# Fitting a minibinder to a Clostridium CIII-like domain

A glutamine sits at the heart of this site, a polar side chain among hydrophobic and charged neighbours. It belongs to our target, the erythromycin biosynthesis protein CIII-like C-terminal domain-containing protein from Clostridium.

Here is the target: MPQPVNIKLYRDISHLYQNYGSKKIVILLISAGAITPDMYQKIILDTFLGSEFDVIVTAGGNPRFKASTNSNTGNVHFMNMVPSDKVLKMADIAIHHGGQNTTVQCIENEVPAIIFPGKHFERYFNAEKASEIGCALNPSIYNFNKEFLLKMCTKIIKDNTFKQNLKIYSAKIKSLGGAAKAADFILNY

And here is our starting binder, 67 residues in three helices: RRRRDDESDDDRRERRRRLRSLLAFLVLFKLWSENDKYPPEIIEKNVKELEYFGLDKAAERVRRLAQ

The two are predicted to dock like this:
């Protein structure tokens, strides 16, 4: 388990969600493929800067995400190190690439997601399945742009069935009991 | 497959991260496989990871259930 973010750094992050009543977006993107970290940063800023959303963008300390680390640009904040579990508990929408752990964390924390797996087969499978159960949207990487990102965020906010489905599937994941129950599955099933 | 004796702190952190990802796979496998067949490529990747951690019985069981 990575060490927890120290309390001073955590307190600095929590004040970034300061607009009362605003929807909170967490973007958990690992740069891959043809879209560079600079292009990801530009698209995110073009989309969300000055919008109604409070946005935190984190790569979990990944050095390849080398746009301004821990920068504050209006309502959009690029953070190098944020514990994903802490941020997801505050989020209304998550945008990510479909990793196994991130997919489970989003469903468990009842956070609807927009998943951009690209051509990564395992991530695409996770995105497809999360979408089929109504817990996420699985767009093409060609929809990683302002028009479709805002449209997809609006769709999630206006459609209560995402939260209803997440409640069901979060309960299923919690009934599995985390690591202890997963170990029982391995040993006893 | 196991490499505990000479691991650095960075190696231990990476190993724990891989294990968490593998446990997440088992959660997703249980969640998705009741009504859907997992692609063989995903099964093989995660079975190799299970074997790397010495979980050979689990690896065999995932292979059987994924058929």
């Amino acid at each position: 388990m990575p060490q927890p973010v120290n309390i001073k750094l955590y307190r600095d992050i929590s004040h970034l969600y300061q607009n009362y009543g605003s929807k909170k977006i967490v973007i958990l993107l690992i740069s891959a493929g043809a879209i560079t970290p600079d292009m990801y940063q530009k698209i995110i800023l073009d989309t969300f800067l000055g919008s109604e959303f409070d946005v935190i963008v984190t790569a979990g300390g990944n050095p390849r995400f080398k746009a301004s680390t821990n920068s504050n640009t209006g309502n959009v904040h690029f953070m190098n190190m944020v514990p994903s579990d802490k941020v997801l508990k505050m989020a209304d929408i998550a945008i990510h690439h479909g990793g196994q752990n991130t997919t489970v964390q989003c469903i468990e924390n009842e956070v609807p997601a927009i998943i951009f797996p690209g051509k990564h087969f395992e991530r695409y499978f996770n995105a497809e399945k999360a979408s089929e159960i109504g817990c996420a949207l699985n767009p093409s990487i060609y929809n990683f742009n302002k028009e479709f990102l805002l449209k997809m965020c609006t769709k999630i906010i206006k459609d209560n069935t995402f939260k209803q489905n997440l409640k069901i599937y979060s309960a299923k994941i919690k009934s599995l009991g985390g690591a202890a129950k997963a170990a029982d599955f391995i040993l006893n099933y | 497959r196991r490499r505990r004796d000479d691991e650095s702190d960075d190696d231990r952190r990476e190993r724990r991260r891989r294990l968490r990802s593998l446990l997440a796979f088992l959660v997703l496998f249980k969640l998705w496989s009741e009504n859907d067949k997992y692609p063989p490529e995903i099964i093989e990747k995660n079975v190799k990871e299970l074997e790397y951690f010495g979980l050979d019985k689990a690896a065999e069981r995932v292979r059987r259930l994924a058929q």

Every structure here is predicted, and every binding outcome is inferred from those predictions, with nothing measured. Each trial mutates the current lead and is compared with it.

## The face of the first helix

Trial 1 is L28V+W32I+K37L+A58Y, and computed binding goes down sharply. Originally, binder Leu28 rests against target Gln100, Thr103 and Val104, while binder Trp32 covers a patch including Phe125, Lys129 and Ile133. The variant cannot be placed reliably. Smaller side chains may leave that surface underfilled, though no mutation is isolated.

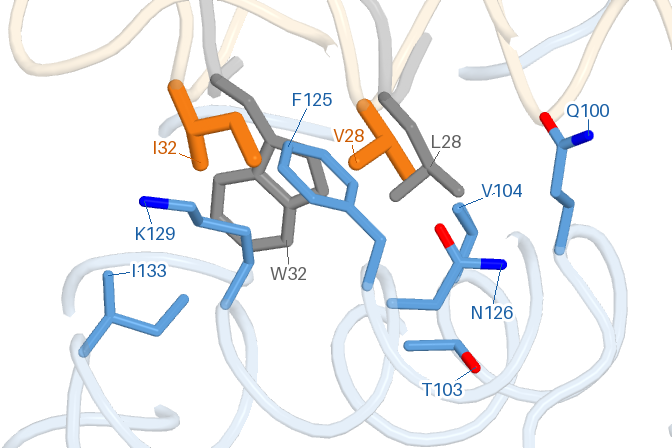
W32I and L28V near target Gln100, Val104 and Phe125, with old side chains gray, new ones orange and target residues blue. Throughout, dashed lines are the polar contacts of just the one model drawn; the text follows the consensus of the predictions, so the two can differ.

Trial 2, F25Y+L26R+L28Y+L31Y, gives a far poorer predicted binder. The replaced residues form hydrophobic contacts, including binder Leu26 against target Phe185 and Ile186, and Leu31 against target Tyr169 and Ile173. No dependable pose emerges, perhaps because charge and bulky polar rings suit these surfaces badly.

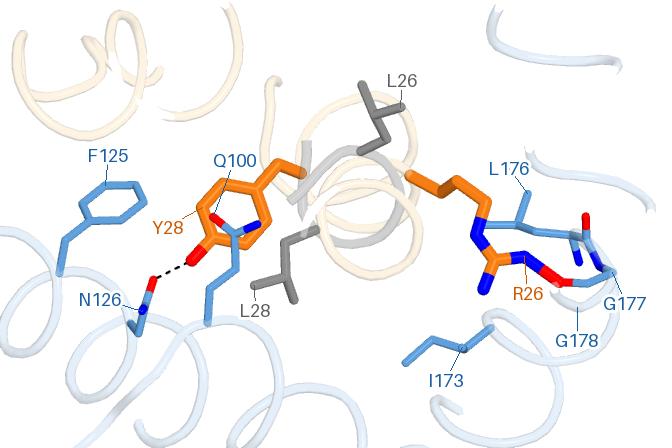
L26R and L28Y with target Gln100, Phe125, Ile173 and Leu176.

## Around the target's Gln100 and Asn101

With trial 3, R13F+S21D, predicted affinity rises. Binder Asp21 keeps the serine's hydrogen bonding to target Gln100, despite the like charge of target Glu122 nearby, and binder Asn46 now bonds to that glutamine too. A carboxylate is a good acceptor for amide hydrogens, which may help. Binder position 13 has no stable contact before or after, but could still contribute. Both mutations carry forward.

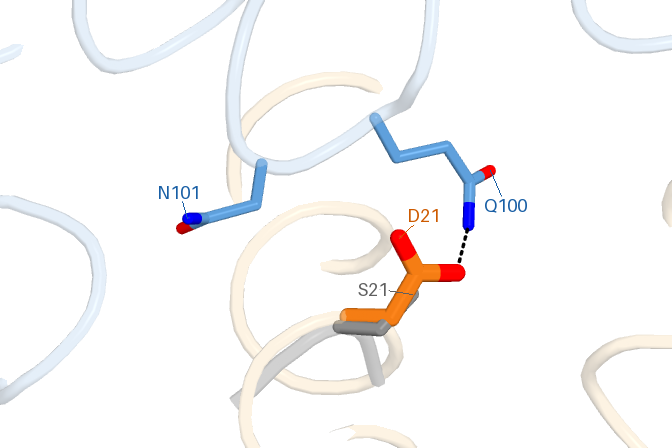
S21D beside target Gln100 and Asn101.

Trial 4, D21L+I42Y+R61L, badly underperforms in silico. A leucine side chain cannot hydrogen-bond to target Gln100, and tyrosine may crowd the spot where binder Ile42 meets target Phe121, Glu122 and Phe125. Without a reliable pose, these remain guesses.

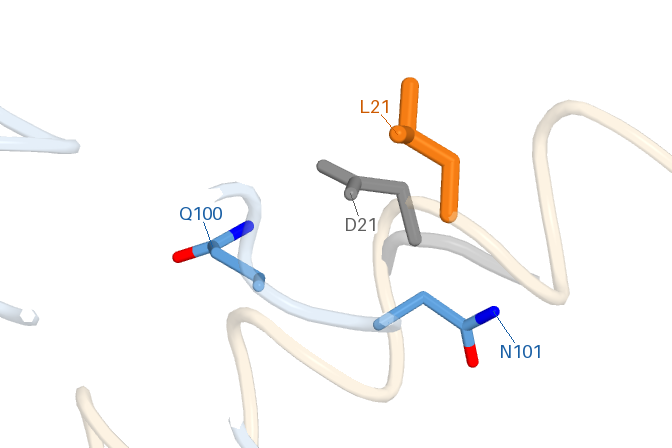
D21L near target Gln100 and Asn101, with the variant laid onto the earlier pose.

In trial 5, D10M+A24W+V27N, the modelled interaction gets much weaker. Binder Met10 reaches target Pro63 and Trp24 hydrogen-bonds to target Asn101, yet binder Asp21 loses its bonding to Gln100. Binder Asn27 also gives up the valine's packing against target Val104 and Ile173. The new contacts apparently cannot make up for the lost ones.

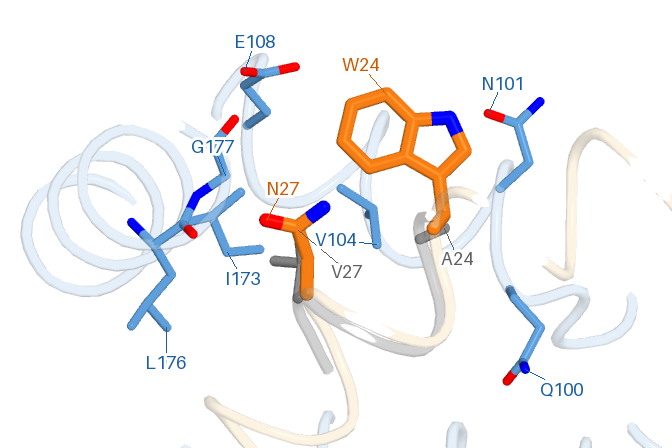
A24W and V27N among target Gln100, Asn101, Val104 and Ile173.

## Toward the target's C-terminal end

Trial 6, E41S+L55I, leaves computed binding about the same. Binder Ser41 only grazes target Phe121, where the glutamate made steady contact, while Ile55 gains target Ile186. These changes may cancel, or both may matter little. The current lead stays.

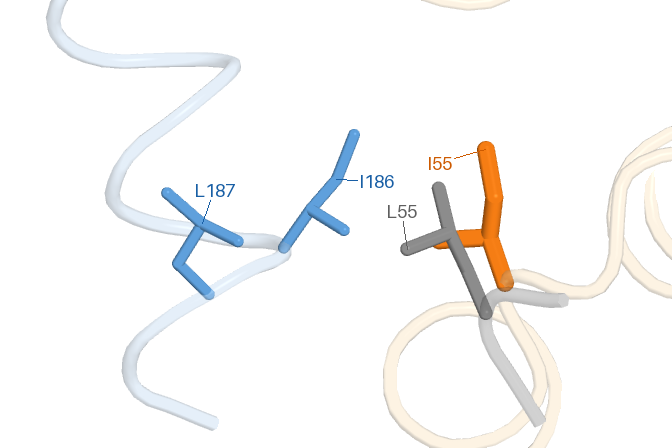
L55I beside target Ile186 and Leu187.

After trial 7, D9S+A24S+A58L, predicted affinity is essentially level. Binder Ser24 keeps the alanine's packing and hydrogen-bonds to target Asn101, while binder position 58 loses target Ile186. A small polar residue seems tolerated at 24, but nothing carries forward.

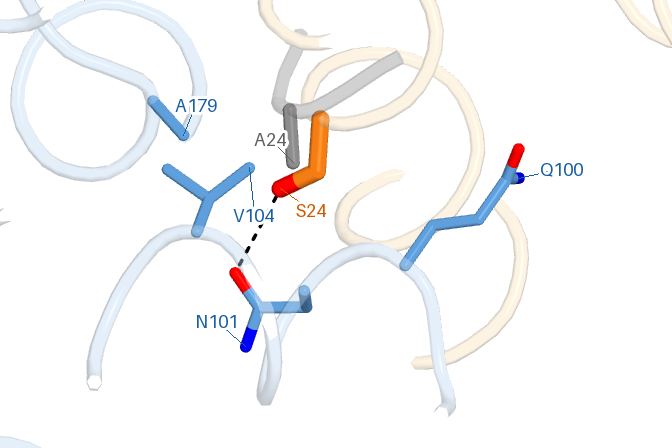
A24S against target Gln100, Asn101 and Val104.

Trial 8, F13I+V27Y, yields a poorer predicted binder. Binder Tyr27 hydrogen-bonds to the backbone of target Leu176 and Gly178 but gives up Ile173, and binder Asn46 loses its bond to target Glu122. Taken with the earlier asparagine, this suggests that compact, nonpolar valine fits better.

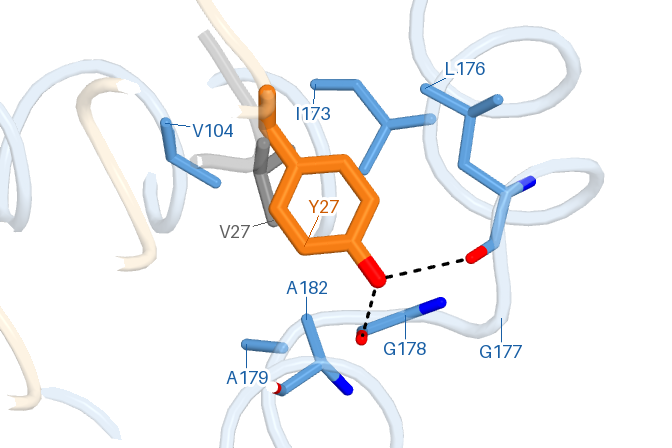
V27Y among target Val104, Ile173, Leu176 and Gly178.

For trial 9, R20K+L23H+N46A+R61P, computed binding goes down. Binder Ala46 cannot link target Gln100 and Glu122 as the asparagine does, and Lys20 hardly reaches target Asn101. Proline at binder position 61 drops the contact with target Tyr189 and may strain its helix. Any of these could be responsible.

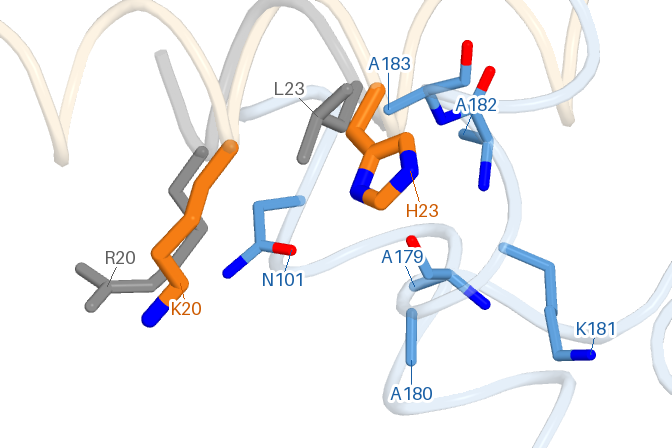
L23H and R20K near target Asn101, Ala179 and Ala183.

## The patch around the target's Lys129

Trial 10 brings W32Y+D36Q, and the modelled interaction gets weaker. Binder Tyr32 bonds to the backbone of target Asn126 but loses the tryptophan's packing on that residue and Thr103. Binder Gln36 trades a salt bridge to target Lys129 for a neutral hydrogen bond, probably a weaker attraction.

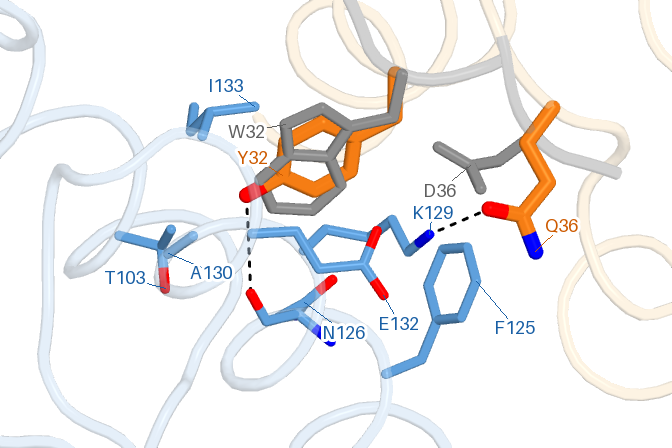
W32Y and D36Q with target Thr103, Asn126 and Lys129.

With trial 11, F13I+K30M+W32L+I42V, predicted affinity falls steeply. Binder Met30 adds target Ile186. However, Leu32 exchanges target Thr103 and Asn126 for Ile133, and Val42 no longer reaches target Phe125. Shrinking both side chains plausibly loosens the fit.

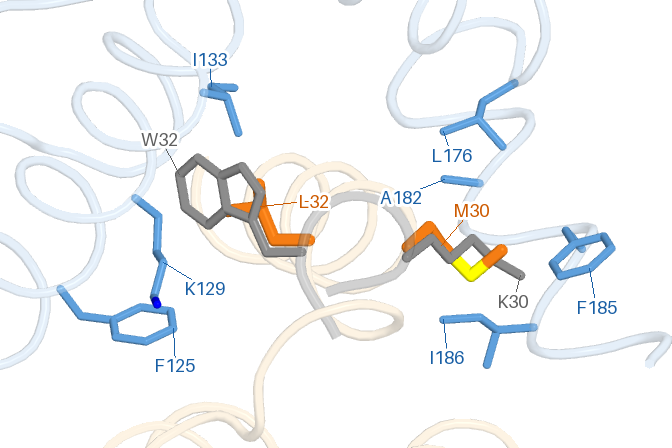
W32L and K30M near target Lys129, Ile133, Leu176 and Ile186.

Trial 12, A24V+K30I+W32I+L55K, underperforms in silico by a wide margin. There is no trustworthy pose to inspect. Binder Ala24 lies against target Gln100, Asn101 and Val104, where branched valine may not fit, and removing binder Trp32 is again a suspect.

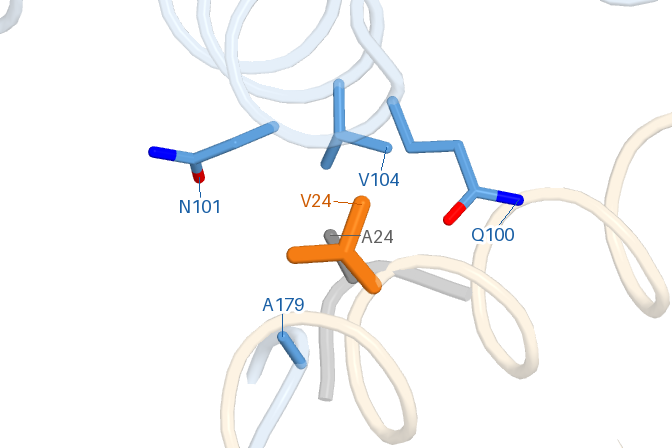
A24V beside target Gln100, Asn101 and Val104.

## From the target's Pro63 loop across the site

Trial 13 is R1F+D10E+E14D, and computed binding goes up. None of these binder positions previously holds a stable contact. Now Phe1 touches target Leu187, Glu10 lies against target Pro63 and Arg64, and Asp14 forms a salt bridge with that arginine. The acids seem to extend the interface onto a positively charged loop. All three mutations join the current lead.

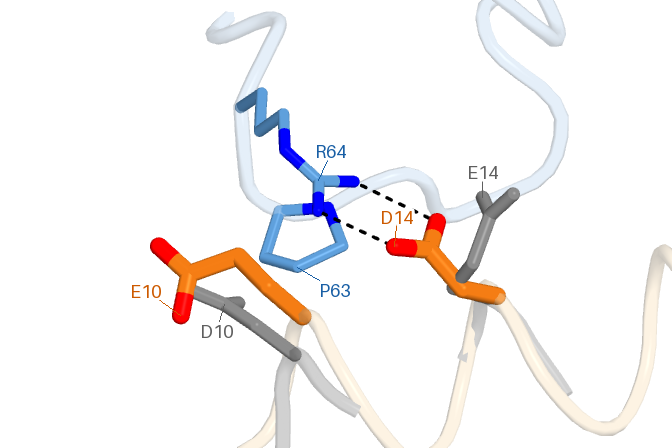
D10E and E14D at target Pro63 and Arg64, with the old binder laid onto the new pose.

Trial 14, A24L+F25V+L26F+D36S, produces a much poorer predicted binder. Binder Leu24 and Phe26 find new hydrophobic partners, but target Gln100 loses packing from binder positions 24 and 25, along with its bond to Asn46. Binder Ser36 also reduces the salt bridge with target Lys129 to a hydrogen bond. These losses probably outweigh the gains.

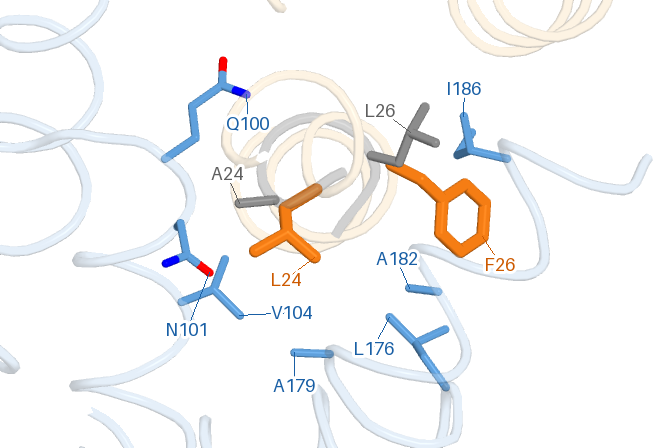
A24L and L26F with target Gln100, Val104, Leu176 and Ile186.

In trial 15, D36L+K57L, predicted affinity falls. Binder Leu36 touches target Lys129 but cannot pair with its charge, and position 57 loses target Tyr189. Glutamine, serine and leucine at 36 all accompany declines, suggesting that the negative charge matters.

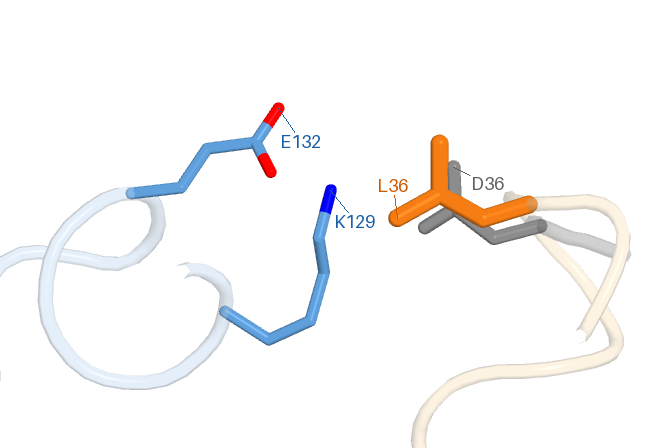
D36L beside target Lys129 and Glu132.

Trial 16, A24G+K30P+L31I+K37P, outperforms the current lead in silico. Binder Gly24 and Pro30 only brush the target, Pro37 has no stable contact, and Ile31 keeps target Tyr169 while swapping Lys172 and Ile173 for Leu176. Elsewhere, binder Asp21 gains bonding to the target's Gln100 backbone, Leu28 meets target Thr103, and Trp32 hydrogen-bonds to target Asn126. Glycine and proline usually destabilize helices, but here they may let this one settle closer. We cannot separate the four mutations, and all carry forward.

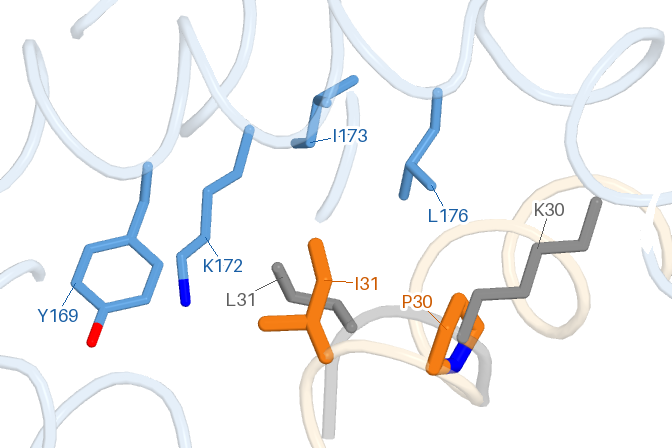
L31I and K30P near target Tyr169, Lys172, Ile173 and Leu176.

With trial 17, G24Y+W32F+Y38L, the modelled interaction gets far weaker. Binder Tyr24 adds packing, yet Asp21 loses its hydrogen bonding to target Gln100, as it does with tryptophan at 24. Binder Leu38 keeps target Phe125, but Phe32 has no ring nitrogen to bond with target Asn126, and the salt bridge to target Lys129 disappears. Bulk at 24 may be levering the helix out of place.

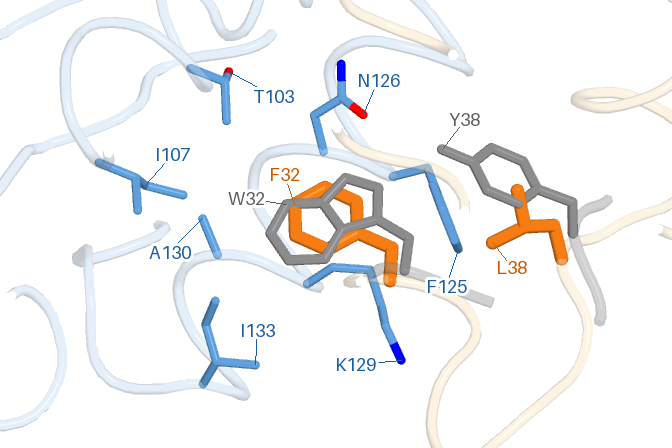
W32F and Y38L among target Phe125, Asn126 and Lys129.

## The whole interface

The best design comes from trial 16 and is a far better predicted binder than the start. It carries R1F+D10E+R13F+E14D+S21D+A24G+K30P+L31I+K37P.

Here is its sequence: FRRRDDESDEDRFDRRRRLRDLLGFLVLFPIWSENDPYPPEIIEKNVKELEYFGLDKAAERVRRLAQ

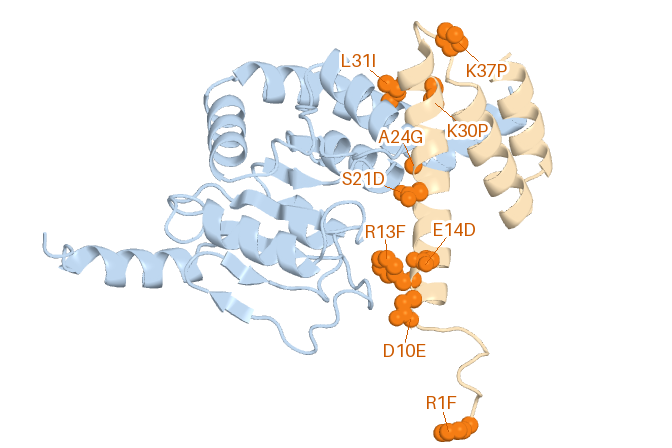
The final complex, with the target pale blue, the binder pale orange and side chains that differ from the start as orange spheres.

So what does this target want? Because the mutations come in groups, each preference is an inference. At the centre, the predictions favor hydrogen-bonding partners for target Gln100, supplied by binder Asp21 and Asn46, with a very small residue at binder position 24.

Around that, they favor well-fitted hydrophobic side chains: binder Val27 and Leu28 on target Val104, Ile42 on target Phe121 and Phe125, and Trp32, which offers both a broad ring and a hydrogen-bond donor. At the edges they favor acids, with binder Glu10 and Asp14 at target Arg64, and Asp36 at target Lys129.

In the binder, the predictions argue against valine or anything larger at 24, polar or bulky residues at 27, replacing the tryptophan at 32, and neutralizing 36. Above all, be wary of a new contact that costs the hydrogen bonding around the target's central glutamine.